Client: What surface of the target does this nanobody cover?

Consultant: A helical face of a type II toxin-antitoxin system RelE/ParE family toxin from Enterobacterales, where a hydrophobic patch lies among acidic and basic side chains. Nothing here is measured: every structure and every effect on binding is a model's prediction.

Client: Here is the target: MASKVLWADKALSDRETIFESNDKVSGLSYAKSEDAKIKRAVSTIKRNNKVGRNDLDERGYVYVLPKRYKILYRLTEDHIFIERVFY

And the starting nanobody: QVQLQESGGGLVQPGGSLRLSCAASGFDFSPRDMYWVRQAPEKGLEWVSTIIAIVGFAYYKDSVKGRFTVSRDNAKNTLYLQMNSLKPEDAAQYYCAAEDEDNVDEMGYRGQGTQVTVSS

Predicted structure:
């Protein structure tokens, strides 16, 4: 099973934007707490690669945090590739 | 296996400067949020500074804002704290700390510390 997580540049940019928005609105503590939810979701995907919905092709998945974030990821032979983080 | 080693402490006159370093090994440094904390004799740990990996932003305790600068060099797995305009109340054992991988909202690991003494 793939055990290493790679982040696409666009997914890192998504996280940056979310963090900055939350920090601006509610400060560091809130922004860290929200980013921690994203990081914990990726940890869940790492432990169970097929936890998300297989919506597109056999390798593309969407993991949904209700009323918060969606994480688009793909499985490769060696890696879990985080493509996007949507609000 | 996480290892953090602080250095750069010493004795300095009030108004002087010191640069602390924290060499990190045994974990993936680049994506890890990092902290500086300090402890004076007979006091608890006091938060000094945080640097957030995903944005690269630094945050400071009010009393050190404008005097201290946290930075990191991911190529060298090293965290820094530049301390300027040092005051007697800054004297403490300084520790770097790494975000706990399992409790991502908390400091997890810290080094043995380095002593900063500000002479009267």
């Amino acid at each position: 099973m793939a055990s290493k997580v790679l982040w696409a540049d666009k997914a890192l940019s998504d996280r940056e934007t979310i963090f900055e928005s939350n920090d601006k609105v509610s400060g560091l503590s809130y922004a860290k707490s929200e980013d921690a939810k994203i990081k914990r979701a990726v940890s869940t995907i790492k432990r169970n690669n097929k936890v998300g919905r297989n919506d597109l092709d056999e390798r593309g998945y969407v993991y949904v945090l209700p009323k918060r974030y969606k994480i688009l990821y793909r499985l490769t032979e060696d890696h879990i590739f985080i493509e996007r983080v949507f609000y | 296996q996480v290892q953090l080693q602080e250095s750069g402490g010493g004795l300095v006159q009030p108004g002087g400067s010191l640069r602390l370093s924290c060499a990190a090994s045994g974990f993936d440094f680049s994506p890890r949020d990092m902290y500086w904390v300090r402890q004076a004799p007979e006091k608890g740990l006091e938060w000094v500074s945080t640097i957030i990996a995903i944005v690269g932003f630094a945050y400071y305790k009010d009393s050190v804002k404008g005097r201290f600068t946290v930075s990191r060099d991911n190529a060298k797995n090293t965290l820094y704290l530049q301390m300027n305009s040092l005051k007697p109340e800054d004297a403490a054992q300084y520790y770097c700390a790494a975000e706990d991988e399992d409790n991502v909202d908390e400091m997890g690991y810290r080094g043995q510390g380095t002593q900063v003494t500000v002479s009267s």

How do they meet?

Consultant: Numbering runs sequentially along each chain, without an antibody scheme. The binder's CDR2 covers the target's L12, F19 and L28 and reaches its acidic E16, E20 and D23. CDR1 and CDR3 face the target's K32 and K39. Each round is compared with the working design, the best variant so far.

Client: Would the I54E replacement hurt the binder's grip on the target?

Consultant: Yes, it is predicted to weaken binding. I54, in CDR2, nestles against the target's L12, R15, E16 and F19, whereas the glutamate variant has no reliable placement. A charge probably fares badly against leucine and phenylalanine, especially beside an acid. The starting design stays.

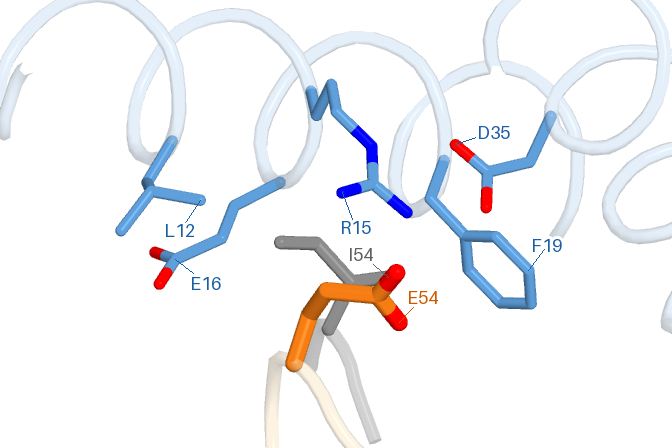
I54E overlaid on the earlier pose near target L12, R15, E16 and F19, with the old side chain gray, the new one orange and target residues blue. Dashes in these pictures mark polar contacts in a single prediction; the description keeps to bonds found in a majority of the models.

Client: Are F57K, E99Q and V104P together likely to make the binder stickier?

Consultant: Yes, far stickier by prediction. In CDR2, F57 only rests against the target's E20, while K57 forms a salt bridge with it. In CDR3, Q99 trades salt bridges to target K32 and K39 for a hydrogen bond to K39, and P104 keeps valine's contacts with target A36 and K39 while adding R40. Elsewhere, binder V55 reaches target E20, and binder D33 loses its bridge to target K32 and sits near the like-charged D35. Charge pairing and a stiffer loop may help, but no single replacement can take the credit. All three enter the working design.

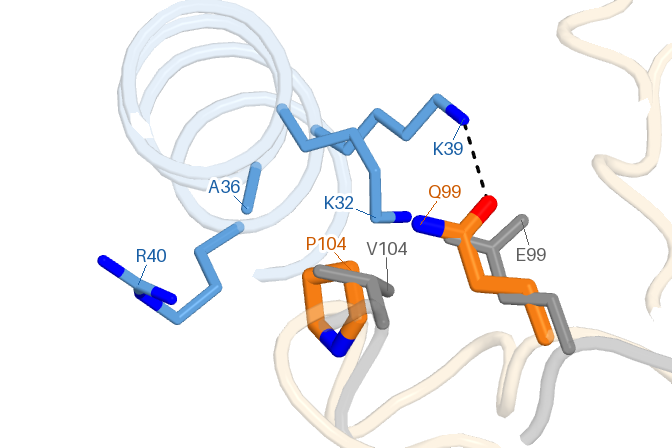
V104P and E99Q with target K32, A36, K39 and R40.

Client: If the binder carried I54W, would its binding get stronger?

Consultant: No, it is expected to weaken sharply. Isoleucine's fit against target L12, R15, E16 and F19 gives way to an uncertain complex. Tryptophan is hydrophobic too, but presumably the wrong size and shape for this spot. I54 stays.

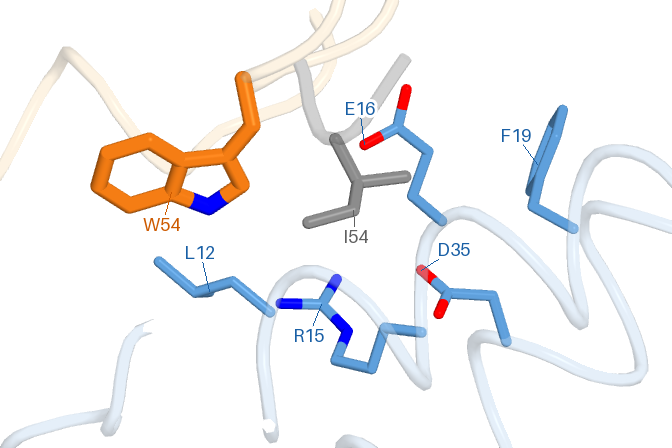
I54W overlaid on the earlier pose, with target L12, R15, E16 and F19.

Client: Do I52Y, I54Y and Q99E undermine what the working design does well?

Consultant: Yes, severely, in the prediction. Binder I52, in CDR2, lies against target F19, L28 and K32, I54 covers the adjoining patch, and Q99 hydrogen-bonds to target K39. The variant finds no dependable pose. The tyrosines may crowd the interface, though this round cannot separate the replacements. None is kept.

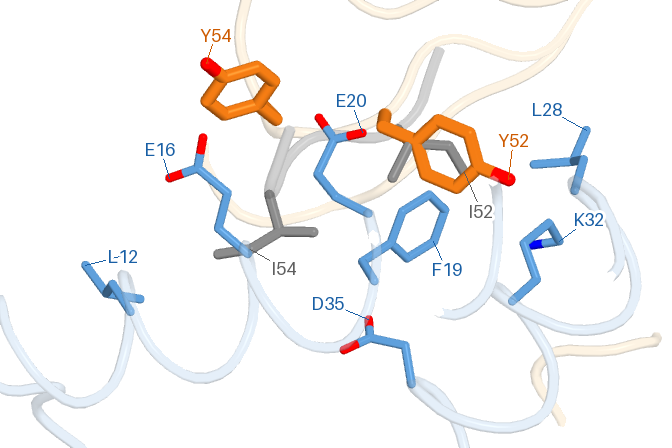
I52Y and I54Y overlaid on the earlier pose, with target L12, F19, L28 and K32.

Client: Would I54Y with V55R hurt the grip?

Consultant: Yes, modelled binding falls steeply. V55, beside I54 in CDR2, sits against target E16, F19 and E20. Arginine might seem suited to those acids, but the variant cannot be placed with confidence, so there is no evidence of such pairing. Either larger side chain could be responsible, and both are dropped.

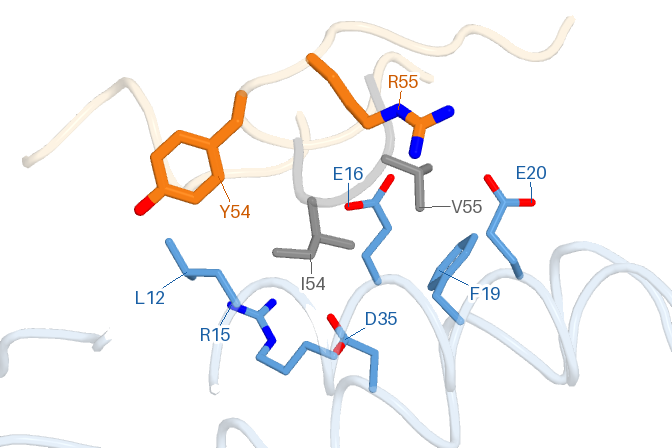
I54Y and V55R overlaid on the earlier pose, with target L12, E16, F19 and E20.

Client: Is Y35E likely to make the binder stickier?

Consultant: Yes, it is predicted to be stickier. Y35, in CDR1, leans on the target's K32 and hydrogen-bonds to it; E35 forms a salt bridge instead. A full negative charge probably suits that lysine better, particularly as binder positions 33 and 99 no longer pair with it. E35 joins the working design.

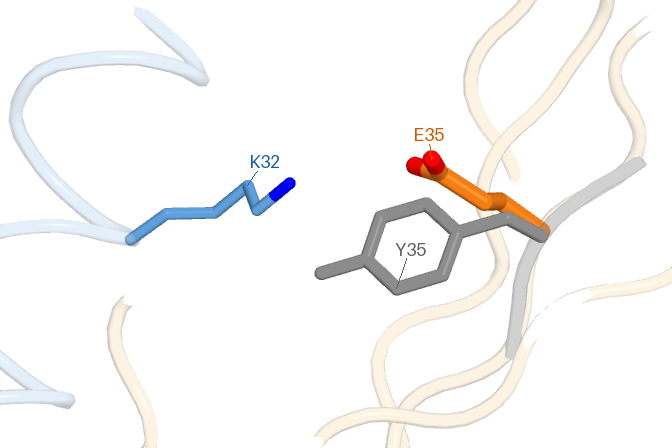
Y35E with target K32.

Client: With D105G, would binding get stronger?

Consultant: No, it is computed to weaken instead. D105, in CDR3, forms a salt bridge with the target's R40, while glycine merely grazes target A36. In this setting, it seems, nothing makes up for the lost bridge. The working design is unchanged.

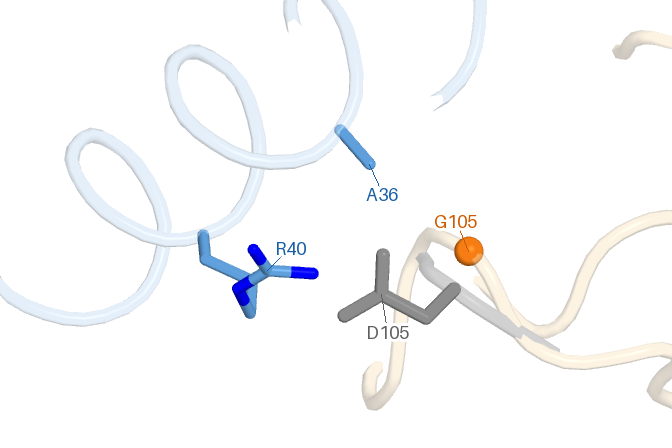
D105G with target A36 and R40.

Client: Does E101Y undermine the working design?

Consultant: Yes, predicted binding is far worse. E101, in CDR3, only brushes the target's S43, whereas tyrosine settles against target K39. The contacts do not explain the loss, though removing an acid near a basic stretch of the target may matter. E101 stays.

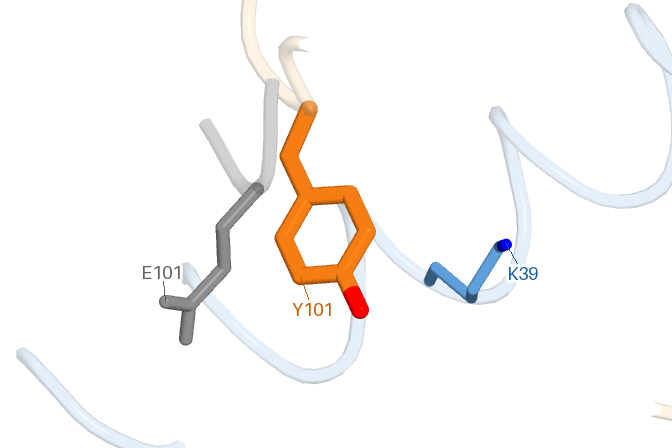
E101Y with target K39, the old binder overlaid on the new pose.

Client: Would Q99E alone hurt the grip?

Consultant: No, binding is expected to hold steady. The hydrogen bond to target K39 becomes a salt bridge, and binder P104 gains a backbone hydrogen bond to target R40, but binder D105 loses its bridge to that arginine. The gains and the loss plausibly cancel. The working design keeps Q99.

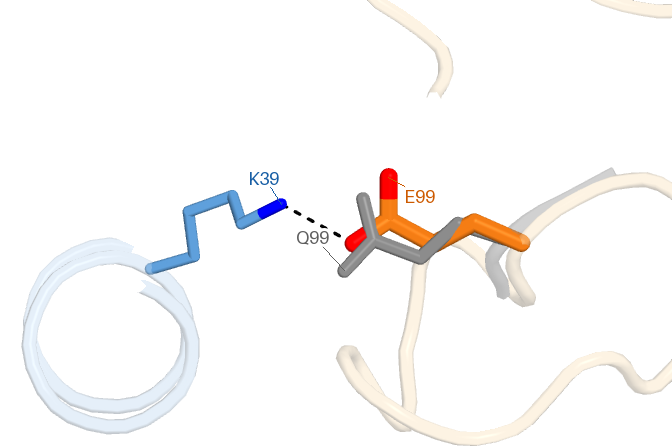
Q99E with target K39.

Client: Are P31I, I54E and Q99E likely to make the binder stickier?

Consultant: No, far less sticky by prediction, with no trustworthy pose. P31, in CDR1, has no consistent target contact, while I54 covers the patch around target F19 and Q99 meets target K39. I54E is the natural suspect, having hurt by itself, but losing the proline could also reshape CDR1. The set is dropped.

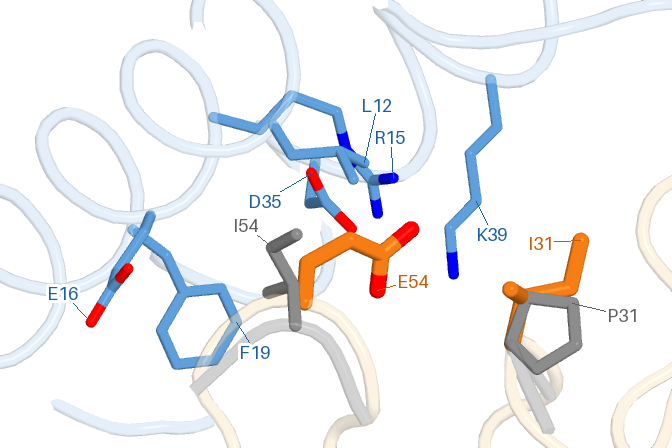
I54E and P31I overlaid on the earlier pose, with target L12, F19, D35 and K39.

Client: If the binder carried V55G and Q99E, would it bind more strongly?

Consultant: No, modelled binding is much weaker. Valine's packing against target E16, F19 and E20 shrinks to a faint touch on E16. Salt bridges form from binder E99, D33 and K57 to target K39, K32 and D23 respectively, and D33 escapes target D35, although binder D105 loses target R40. Since Q99E alone is about neutral, the glycine probably does the damage, through lost packing or a looser loop, and the new charge pairs do not rescue it. Neither replacement is kept.

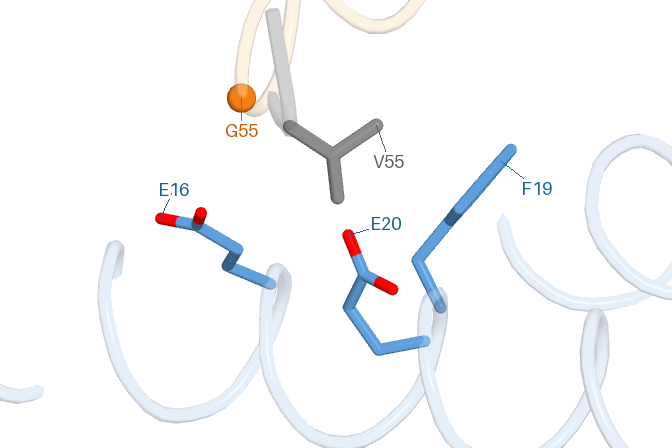
V55G with target E16, F19 and E20.

Client: Do I54V and E101R undermine the working design?

Consultant: Yes, the predicted loss is large, and no convincing complex emerges. Valine offers one carbon fewer to the patch around target L12 and F19, while arginine reverses the charge of a residue that skims target S43. Either could be costly, so both are set aside.

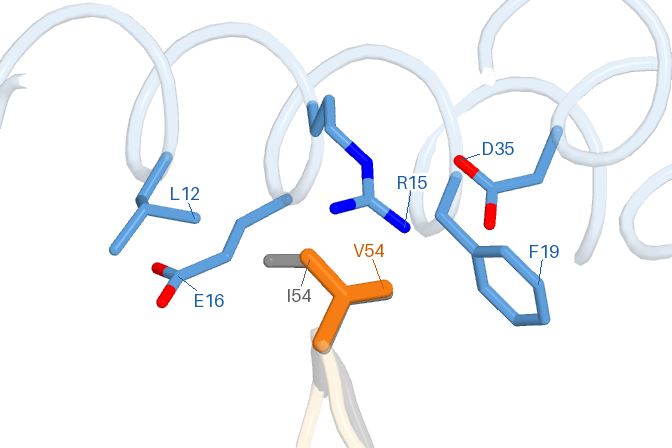
I54V with target L12, R15, E16 and F19.

Client: Would R32H, I54F and G108D hurt the grip?

Consultant: Yes, binding is expected to weaken greatly, and the binder's placement becomes uncertain. Its R32, in CDR1, and G108, in CDR3, make no lasting target contact beforehand. Phenylalanine may fit poorly where isoleucine meets target L12 and F19, although the other replacements could disturb their loops. None carries forward.

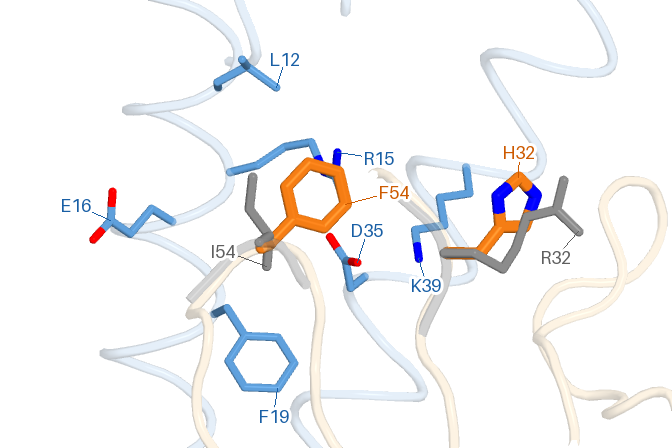
I54F and R32H overlaid on the earlier pose, with target L12, F19, D35 and K39.

Client: Is I52Y by itself likely to make the binder stickier?

Consultant: No, it is predicted to be far less sticky. Isoleucine tucks against target F19, L28 and K32, and with tyrosine no clear binding mode remains. This round isolates the replacement, and suggests the site has no room for a long, rigid ring with a polar tip. I52 stays.

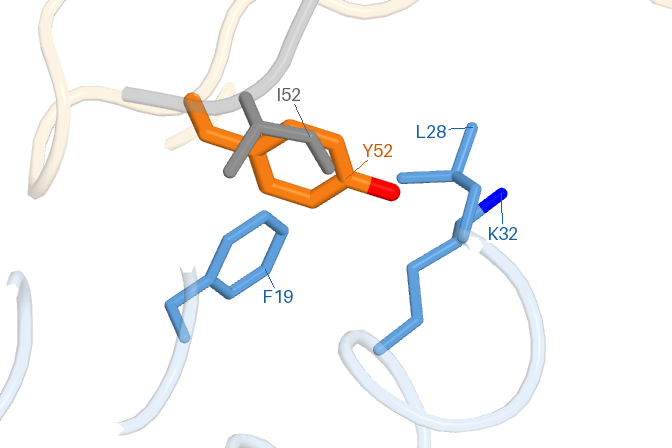
I52Y with target F19, L28 and K32.

Client: Would binding get stronger with Y59R?

Consultant: No, computed binding drops sharply. Y59, in CDR2, hydrogen-bonds to target D23 and lies against D23 and L28; arginine retains only L28. Binder K57 gains a bridge to D23 and binder D33 moves clear of target D35, but binder V55 loses target E16. Tyrosine's ring and hydroxyl apparently provide a fit that an opposite charge does not replace. Y59 stays.

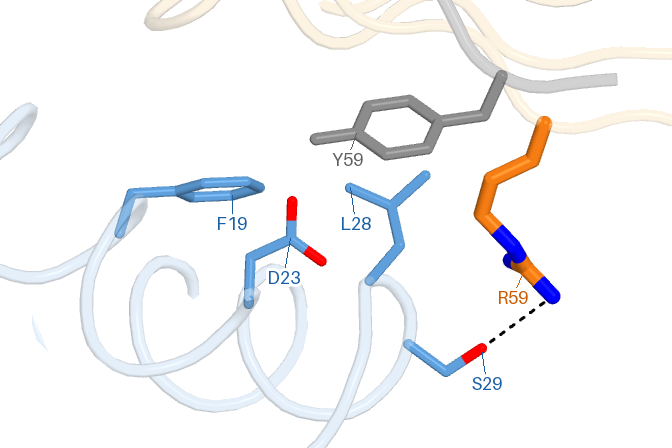
Y59R with target F19, D23, L28 and S29.

Client: Do Q99E and D105G together undermine the working design?

Consultant: No, they build on it, with better predicted binding, and both are kept. E99 turns the hydrogen bond to target K39 into a salt bridge. G105 gives up the bridge to target R40 and just grazes A36, while binder P104 gains a backbone hydrogen bond to R40. Separately, Q99E is neutral and D105G harmful. Perhaps, because E99 already costs D105 its bridge, the aspartate becomes dispensable, and removing it eases strain or repulsion in an acidic loop.

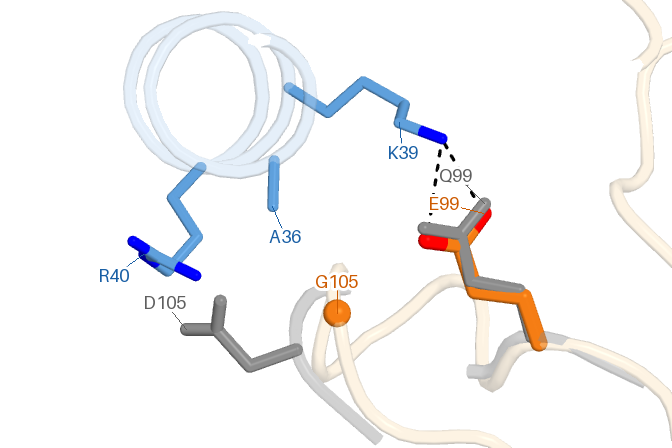
D105G and Q99E with target A36, K39 and R40.

Client: Which variant ranks highest overall?

Consultant: That one, with this sequence: QVQLQESGGGLVQPGGSLRLSCAASGFDFSPRDMEWVRQAPEKGLEWVSTIIAIVGKAYYKDSVKGRFTVSRDNAKNTLYLQMNSLKPEDAAQYYCAAEDEDNPGEMGYRGQGTQVTVSS

It differs from the start by Y35E, F57K, V104P and D105G, position 99 having returned to glutamate. Its predicted binding is far better than the starting design's, and its interface is modelled with confidence.

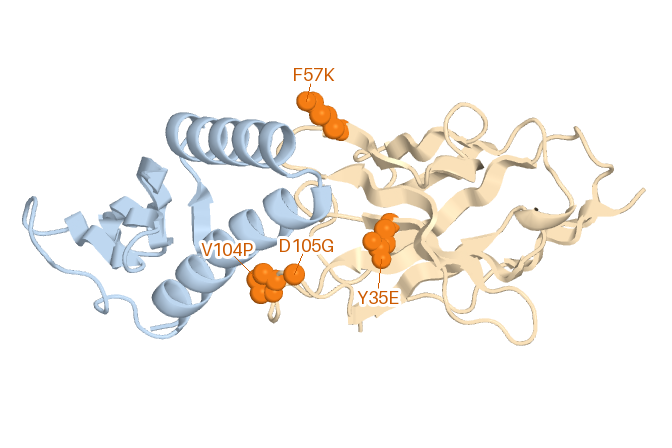
The whole final complex, target pale blue and binder pale orange, with side chains that differ from the start as orange spheres.

Client: So what does this target want from a binder?

Consultant: The predictions favor compact, branched hydrophobic side chains in CDR2, with I52, I54 and V55 gathered around the target's F19, and Y59 reaching its D23 and L28. They favor acids opposite the target's lysines: binder E35 for K32, and binder D33 and E99 for K39. In CDR3, P104 meets target A36, K39 and R40, and G105 helps only alongside E99. P104 and K57 belong to a favorable set, but their separate contributions are unknown.

They disfavor a bulky aromatic at binder position 52 or 54, an acid at 54, arginine at 59, tyrosine in place of E101, and probably glycine at 55. Matching charges appears to pay only while the close fit of CDR2 is preserved.